Designing a minibinder against a Lysobacter GCN5-related N-acetyltransferase

The target is a GCN5-related N-acetyltransferase from Lysobacter.

Target sequence: MAAAPAPLSIRAYQLSDWPRLCDIHDRARLDELQRSAGVAAFRTLARTAHSEGLFDGRLDVAEVDGVVRGFVAFQRGSLNWLYVDPNSYRQGVGRALLRHAVAASGTAISTQALQGNEPAIALYRSEGFVEIERRSGRLAGCDEIAAIGVILELRR

Starting binder sequence: RRRRYRFRYYRRRGRNYVRIYDEDDDDDDDDVLYPYERVVIDGRPYLRVLVGNGLYFEYELDR

Folding the sequences together gives this model.
Amino acid sequence: MAAAPAPLSIRAYQLSDWPRLCDIHDRARLDELQRSAGVAAFRTLARTAHSEGLFDGRLDVAEVDGVVRGFVAFQRGSLNWLYVDPNSYRQGVGRALLRHAVAASGTAISTQALQGNEPAIALYRSEGFVEIERRSGRLAGCDEIAAIGVILELRR
Amino acid sequence: RRRRYRFRYYRRRGRNYVRIYDEDDDDDDDDVLYPYERVVIDGRPYLRVLVGNGLYFEYELDR
């Protein structure tokens, strides 16, 4: 018989995870941007993590078979980063990380997605988030790029 | 519909943060703190608020 899927576990980020976070982010972000503001907005995690607040709140990783497959960064009330290894898409990693952040927040939580990032928006909606606003914004880079953020909120 | 916002400012670990309140929402349990900076665009003041990976929203300030 086929082996049972290894359980997914979520744990706090450790310094040794850093190369995997960079690899995950730098591949998944390109997918996100291609669907939205365009890949010209791309910057590596290594260049942006501190300035863009990756470490400002909790940073947790999803692990399967000892391999980090995604990460989530959040504060009480706000989910700010959620990325999944493209090789692990559609395996429930993003949903697990999202549910983890919702549970750990314990209160209403908001998040944003770039307009055009329909996989992320669909995930949030499937977990009870409701779109409350679309707002014009800008993406940081060598040239600032106009973007539209879809703001979603879960109030339970 | 156009939302109006109020802002409360905080400084933590040498960085400036803002909490954003929706005037039409009397729920005040919103604990989210966003890094921000003040900018002037075409002579008008704005908050530039970091809401995610590289994404900034610009909120026009009242005078």

All structures and binding outcomes here are computed predictions, not measurements.

The first mutant carries D30→S, at a binder loop aspartate with no steady target contact. How does it bind compared with its parent, the best design so far?

Prediction: It binds about as the parent does, and the replacement is not kept. The serine only grazes target R76 and G77, so there seems to be little to gain or lose.

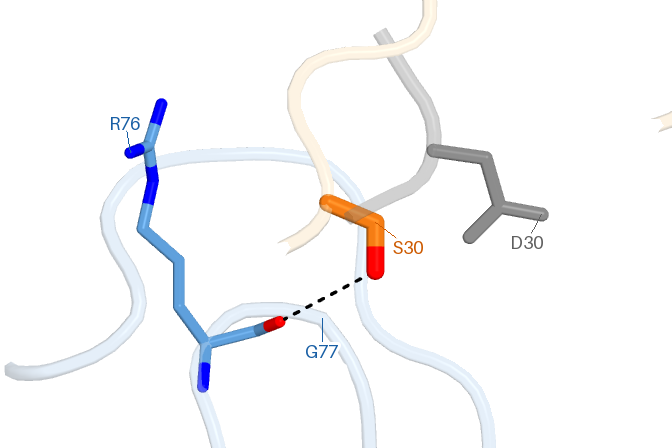
D30→S near target R76 and G77, with the old side chain gray, the new one orange and target residues blue. These views use one predicted model apiece and draw its polar contacts as dashes; some don't hold up in repeat predictions, and the text doesn't count them.

In the same binder loop, V32 rests against target G77 and S78. Suppose V32→A is introduced: what happens to binding?

Prediction: It likely improves, and this mutant becomes the parent. A32 sits against target Q75, and the backbones of binder A32 and D31 hydrogen-bond to that of target R76. Binder D29 and Y34 gain hydrogen bonds to target T107 and S78, respectively, though binder Y17 loses one to target D56. Removing the branched side chain probably lets the loop settle closer.

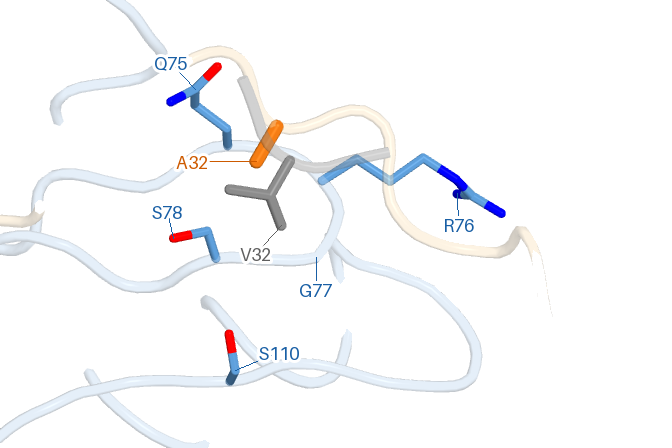
V32→A beside target Q75, R76, G77 and S78.

Y56, on the binder's fifth strand, pairs backbone to backbone with target R138. Is binding lower or higher after Y56→L?

Prediction: Lower, so the parent stays. Leucine keeps the pairing and touches target A140, but the binder loop around D29 to L33 loses hydrogen bonds to target T107, R76 and Q75. The local contacts do not explain the decline, which may reflect these more distant losses.

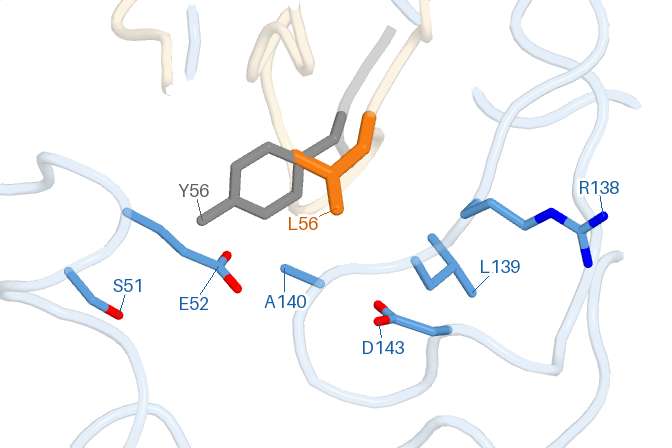
Y56→L with target E52, R138, L139 and A140.

The next mutant combines Y9→F, L50→P, N53→M and Y56→L. Binder Y9, on the first strand, has no steady contact, and L50, on the fourth, lies against target E52. Loop residue N53 contacts target R29, W81 and Y83, while Y56 pairs with target R138. Is this an improvement over the parent?

Prediction: Yes, and all four replacements are carried forward. F9 stays out of contact and P50 still meets target E52. M53 lies against target W81, L82 and Y83 and pairs with the backbone of N80, while L56 covers target R138, L139 and A140. These nonpolar contacts may help, but no replacement can be credited separately. Since Y56→L alone is predicted to weaken binding, its company evidently matters.

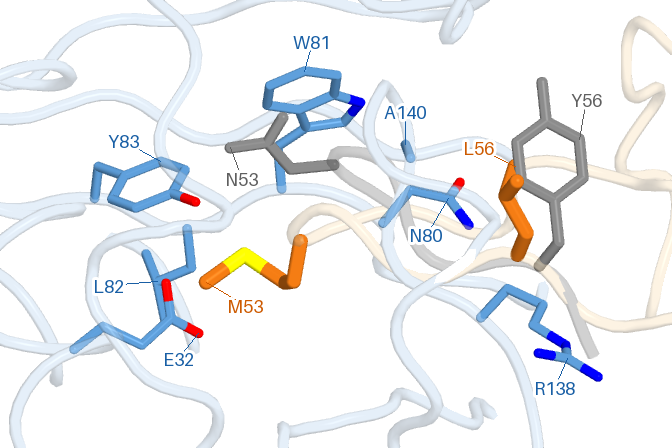
N53→M and Y56→L with target N80, W81, L82, Y83, R138 and A140.

Y17, on the binder's second strand, hydrogen-bonds to target D56. Binder loop residue D29 forms a salt bridge and a backbone hydrogen bond with target R76, and also bonds to T107. How do Y17→F and D29→L affect the thermodynamic favorability of binding?

Prediction: It is essentially unaffected, and neither is kept. F17 still leans on target D56 without the hydroxyl, and L29 meets target A108. The lost polar interactions may be worth little in competition with water, or the new contacts may offset them.

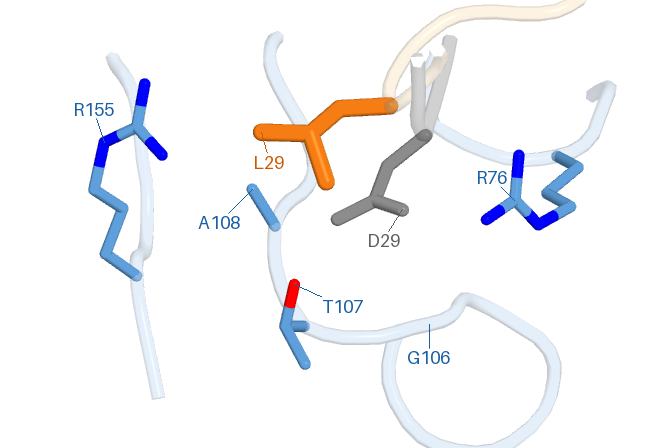
D29→L near target R76, T107 and A108.

Binder loop residue D28 makes a backbone hydrogen bond to target R76, and F57, on the fifth strand, nestles among target Q112, R135, G149 and I151. What is the verdict on D28→E with F57→V: tighter, looser or the same?

Prediction: About the same, so the parent is retained. E28 has no steady contact, and the smaller V57 reaches only target R135. New contacts from binder R3 and Y5 to target I132 and E133 may compensate for the missing ring.

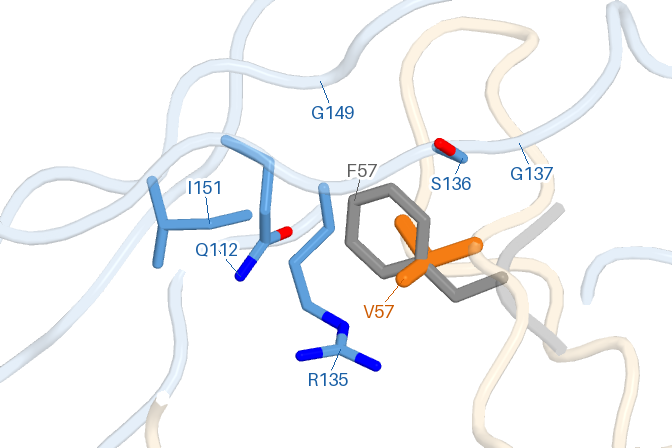
F57→V among target Q112, R135, G149 and I151.

A32→I enlarges the binder loop residue that rests on target Q75. How does this mutant bind compared with the parent?

Prediction: It binds more weakly and is dropped. Isoleucine lies against target S78 instead. Binder D31 loses its salt bridge to target R76, and binder Y34 its hydrogen bond to target S78. Like valine, isoleucine branches right next to the backbone, which probably keeps the loop from seating well.

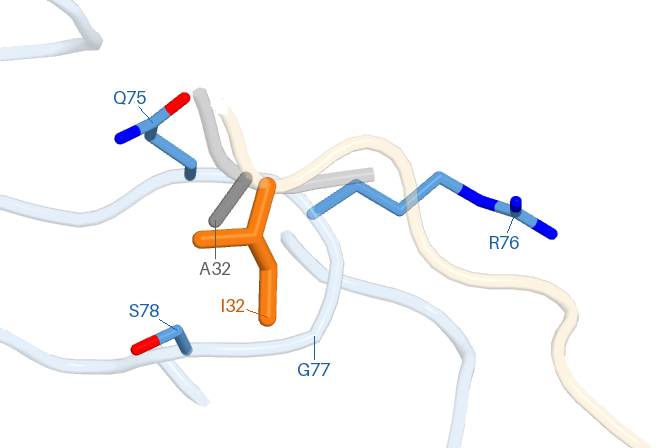
A32→I beside target Q75, R76, G77 and S78.

Binder A32 touches target Q75, while P50 and V51, on the fourth strand, touch target E52 and Q112. V51 also bonds through its backbone to target N80, and M53 lies along target W81 to Y83. Suppose A32→V, P50→Q, V51→I and M53→N are introduced together: what happens?

Prediction: Binding probably weakens a great deal, and none is kept. V32 moves onto target G77 and S78, Q50 only brushes target S51 and E52, and I51 and N53 lack the backbone bonds to target N80. Binder Y34 also lets go of target S78 and N80. Valine at position 32 is a suspect from the earlier comparison, but the other replacements may add to the loss.

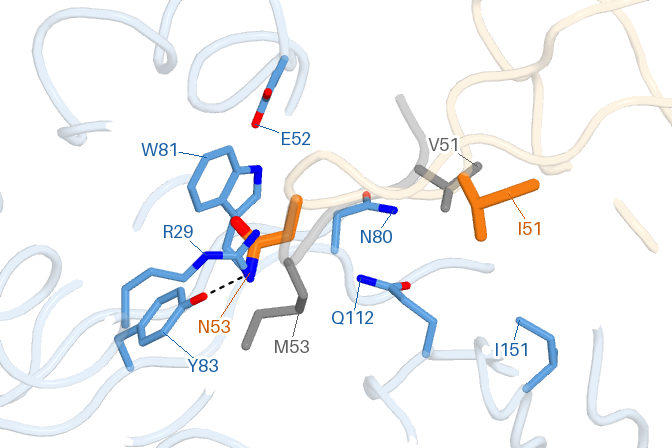
M53→N and V51→I with target R29, N80, W81, Y83 and Q112.

Binder M53 meets target W81, L82 and Y83, and its backbone bonds to target R29 and N80. Is binding lower or higher after M53→A?

Prediction: Neither; it is essentially the same, and methionine stays. Alanine gives up the side-chain packing but holds both backbone bonds, while binder F57 gains contact with target S136 and G137. Backbone placement seems to matter more here than a long hydrophobic side chain.

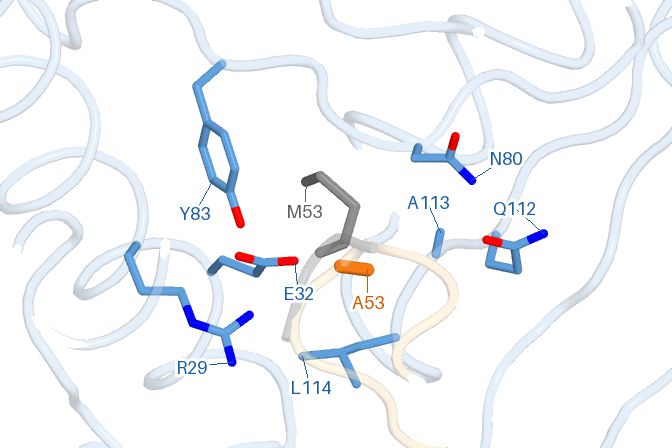
M53→A near target R29, N80 and Y83.

L55, on the binder's fifth strand, is tucked against target Q112, L114 and G149. Is L55→S an improvement over the parent?

Prediction: No, it is a large step backward and is discarded. The mutant cannot be placed on the target with confidence, so its contacts are unknown. A small polar serine presumably cannot fill the space or bury the nonpolar surface that leucine does, which suggests that L55 is an anchor.

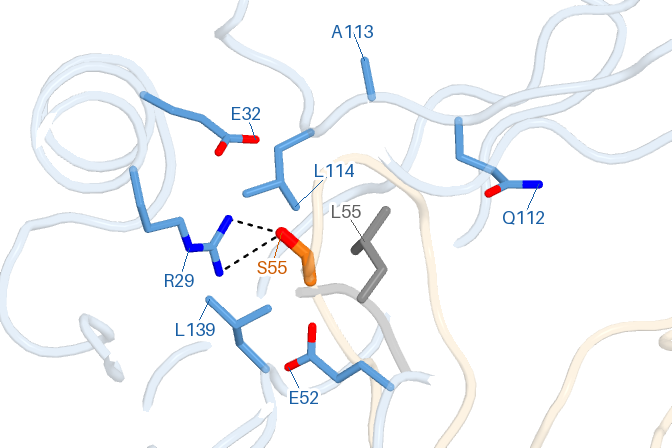
L55→S with target Q112, A113, L114 and L139.

Another mutant joins A32→V, V40→T, M53→N and L56→Y. Binder A32 touches target Q75, and V40, on the third strand, has no steady contact. M53 lies along target W81 to Y83, and L56 along target R138 to A140. How is the favorability of binding affected?

Prediction: It goes down, and the parent stands. T40 remains out of contact, N53 hydrogen-bonds to the target backbone at N80 and Q112, and Y56 bonds to target E52. However, V32 now reaches target S78, whose bond to binder Y34 is lost. Crowding in this loop may again outweigh gains elsewhere, though the effects cannot be separated.

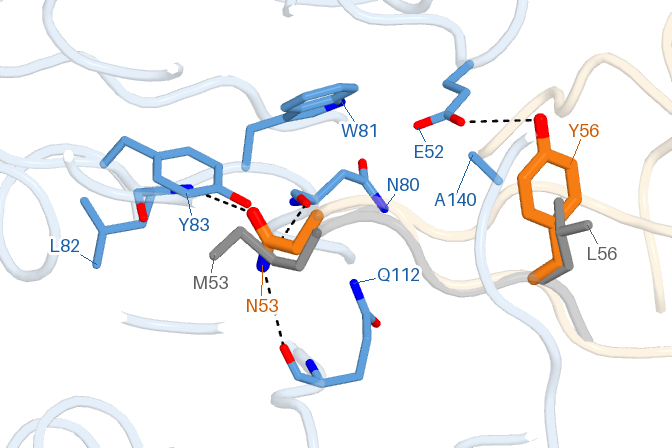
M53→N and L56→Y with target E52, N80, Y83, Q112 and A140.

On the binder's second strand, R15 bonds to the backbone of target H50 and forms a salt bridge with target D56, which also takes a hydrogen bond from binder Y17. Is binding tighter, looser or the same with R15→T and Y17→D?

Prediction: Much looser, with no reliable bound arrangement, so both are rejected. The pair removes a positive charge and adds a negative one near target D56, plausibly turning attraction into repulsion. The earlier mutant containing Y17→F suggests that losing the hydroxyl is not the main problem.

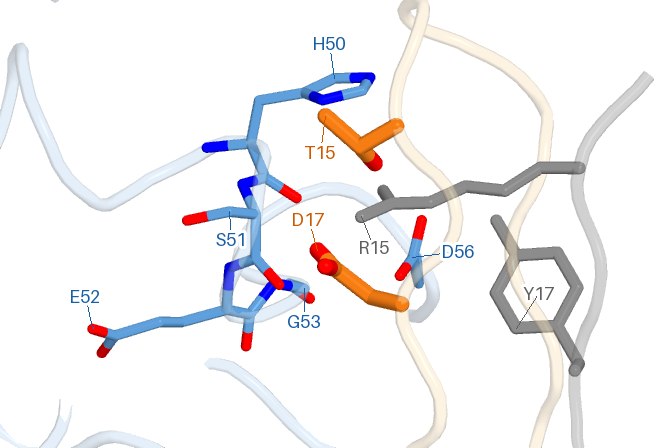
R15→T and Y17→D, laid onto the parent's pose, near target H50, S51 and D56.

Binder loop residue D28 bonds through its backbone to target R76, and D30 rests on target G77. How does a mutant with D28→A and D30→E bind compared with the parent?

Prediction: It binds much as the parent does and is not adopted. A28 has no steady contact, E30 just skims target R76, and binder D31 loses its salt bridge to that arginine. These contacts of the acidic loop appear to contribute little.

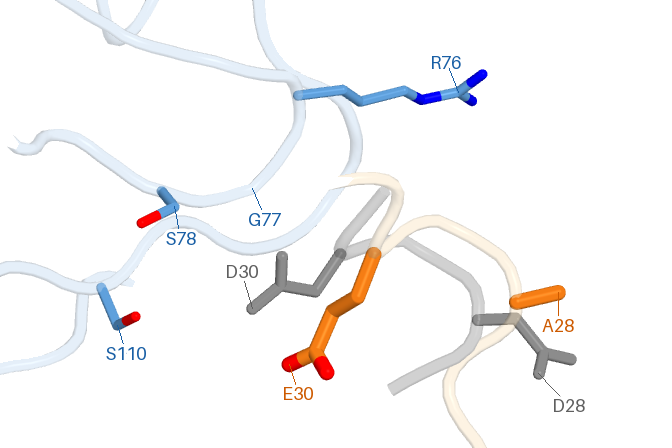
D30→E and D28→A near target R76, G77 and S78.

In the binder's loops, D28 and D31 hold target R76, M53 contacts target R29 and N80 to Y83, and G54 pairs with the backbone of target A140. Suppose D28→T, D31→Y, M53→K and G54→D are introduced: what happens to binding?

Prediction: It probably weakens sharply, and the set is dropped. The binder shifts on the target, leaving T28 and Y31 without steady contacts and breaking the bonds from binder R15 and Y17 to target H50 and D56. K53 forms a salt bridge with target E52 but sits near the like charge of target R29, and D54 does the reverse. Charges may be hard to accommodate in this mixed patch, though losing the glycine or the hold on target R76 could also matter.

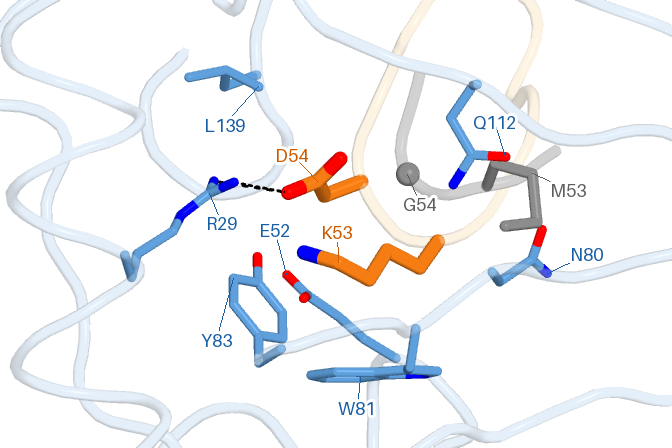
M53→K and G54→D near target R29, E52, N80 and W81, with the parent laid onto the new pose.

Y5, on the binder's first strand, lies against target R135 and hydrogen-bonds to it. Binder loop residue Y34 bonds to target S78 and N80. Is binding lower or higher after Y5→S and Y34→N?

Prediction: Far lower, so both tyrosines stay. No dependable bound structure emerges. Serine and asparagine can form hydrogen bonds, but probably lack the reach and broad surface of the rings. Either replacement, or both, could be responsible.

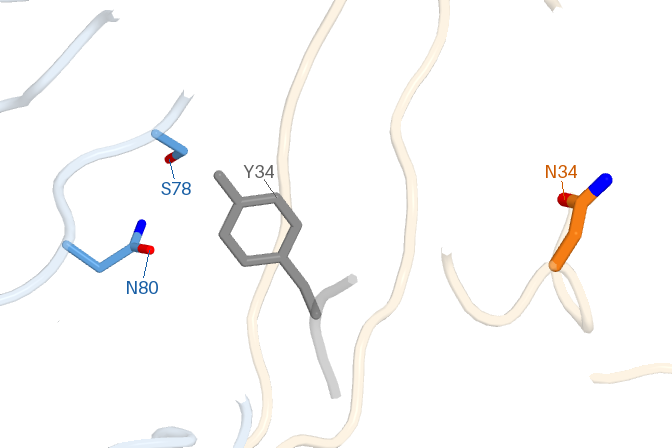
Y34→N, laid onto the parent's pose, beside target S78 and N80.

Next come A32→V, R48→L, V51→I and M53→N. R48, on the binder's fourth strand, forms a salt bridge with target D143. Binder A32 touches target Q75, V51 touches target Q112, and M53 covers target W81 to Y83. Is this mutant an improvement?

Prediction: No, it is a major step backward and is not kept. L48 trades the salt bridge for contact with target R138, while I51 and N53 retain backbone bonds to target N80. V32 spreads onto target G77 and S78, and binder Y34 loses its bonds to target S78 and N80. This resembles the earlier mutants with a branched residue at position 32, and the missing salt bridge may add to the cost.

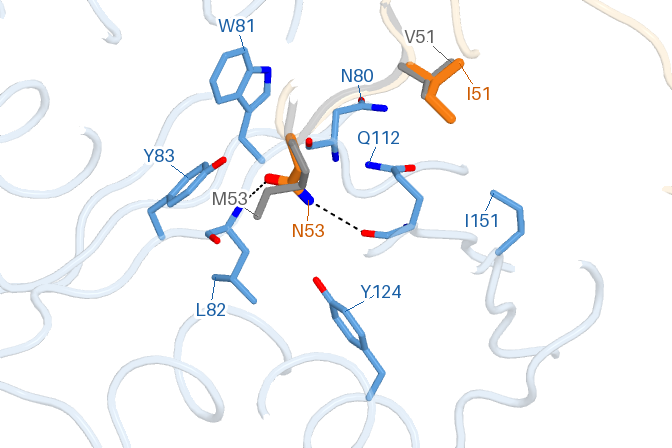
M53→N and V51→I with target N80, W81, L82, Y83 and Q112.

Binder loop residue E23 has no steady target contact, and D30 rests on target G77. How do E23→L and D30→S affect the favorability of binding?

Prediction: It goes up, and this mutant becomes the parent. L23 remains out of contact and S30 still touches target G77, so the local contacts do not explain the gain. Binder Y5 adds a hydrogen bond to target E133. Removing two negative charges may help the binder's acidic stretch lie near target E133 and E153, although D30→S alone makes no clear difference in the starting design.

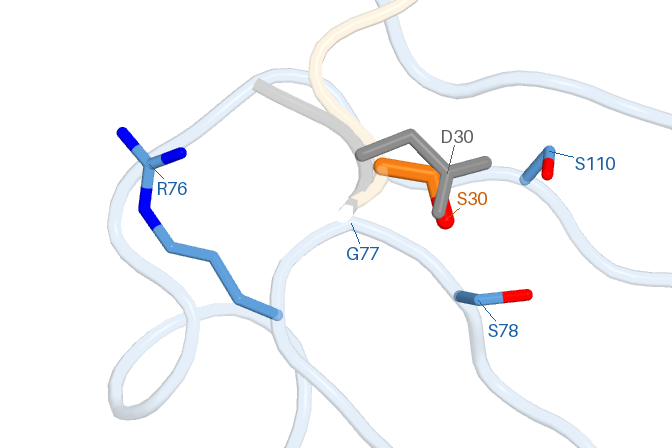
D30→S beside target R76, G77 and S78.

E58, on the binder's fifth strand, makes a backbone hydrogen bond to target R135 and a salt bridge with target R138. What is the verdict on E58→D: tighter, looser or the same?

Prediction: About the same, and glutamate stays. Aspartate preserves both interactions, suggesting that the shorter acid still reaches the flexible arginine.

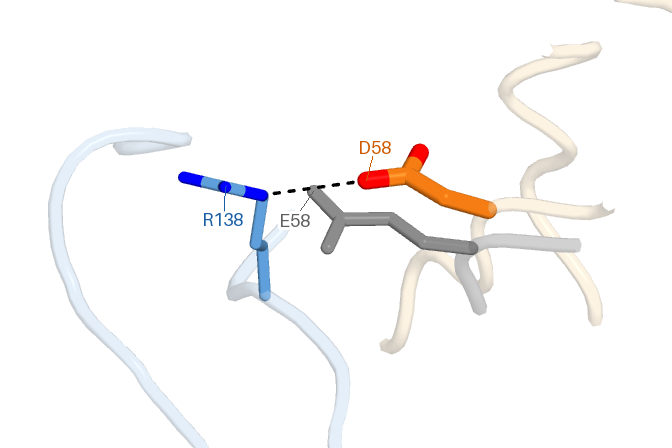
E58→D beside target R138.

D26→E lengthens a binder loop residue with no steady target contact. How does this mutant bind compared with the parent?

Prediction: It binds about equally well and is not kept. E26 also finds no partner, and with the charge unchanged there is little reason to expect a difference.

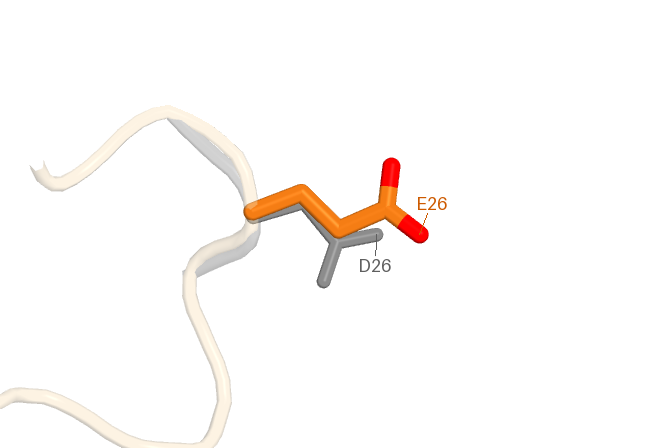
D26→E, with no target residue close enough to be drawn.

The best design overall carries Y9→F, E23→L, D30→S, V32→A, L50→P, N53→M and Y56→L. It is predicted to bind far better than the starting design, and its interface is modelled with confidence.

Final binder sequence: RRRRYRFRFYRRRGRNYVRIYDLDDDDDDSDALYPYERVVIDGRPYLRVPVGMGLLFEYELDR

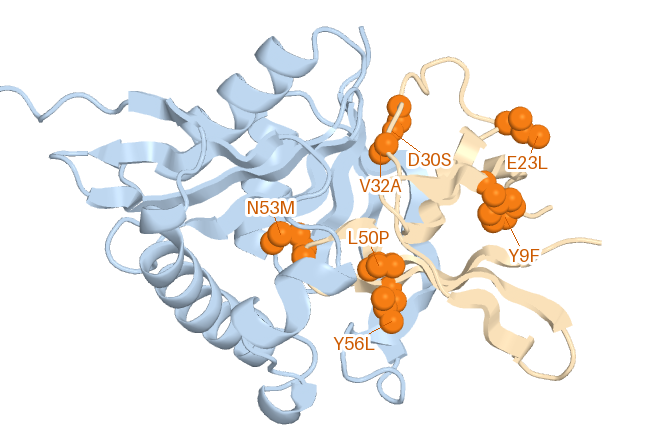
The whole final complex, with the target pale blue, the binder pale orange and side chains that differ from the start as orange spheres.

What does this target want from a binder? The predictions favor a small residue, alanine, at binder position 32, beside target Q75 to S78, and a hydrophobic leucine at 55, against target Q112, L114 and G149. Single replacements support both. Paired replacements suggest keeping binder R15 and an aromatic residue at 17 near target H50 and D56, along with tyrosines at 5, facing target R135, and at 34, facing target S78 and N80.

The modelled interface also relies on backbone hydrogen bonds, from binder positions 31 and 33 to target R76 and Q75, and from the stretch between 51 and 58 to target N80, R135, R138 and A140. Some side chains there have latitude: position 53 accepts methionine or alanine, 58 accepts either acid, and the value of leucine at 56 appears to depend on context. The acidic binder loop from 26 to 30 is similarly tolerant.

The predictions disfavor valine or isoleucine at 32 and serine at 55. With less certainty about the individual causes, they also argue against an acid facing target D56, short polar residues in place of binder Y5 and Y34, and charges at binder positions 53 and 54.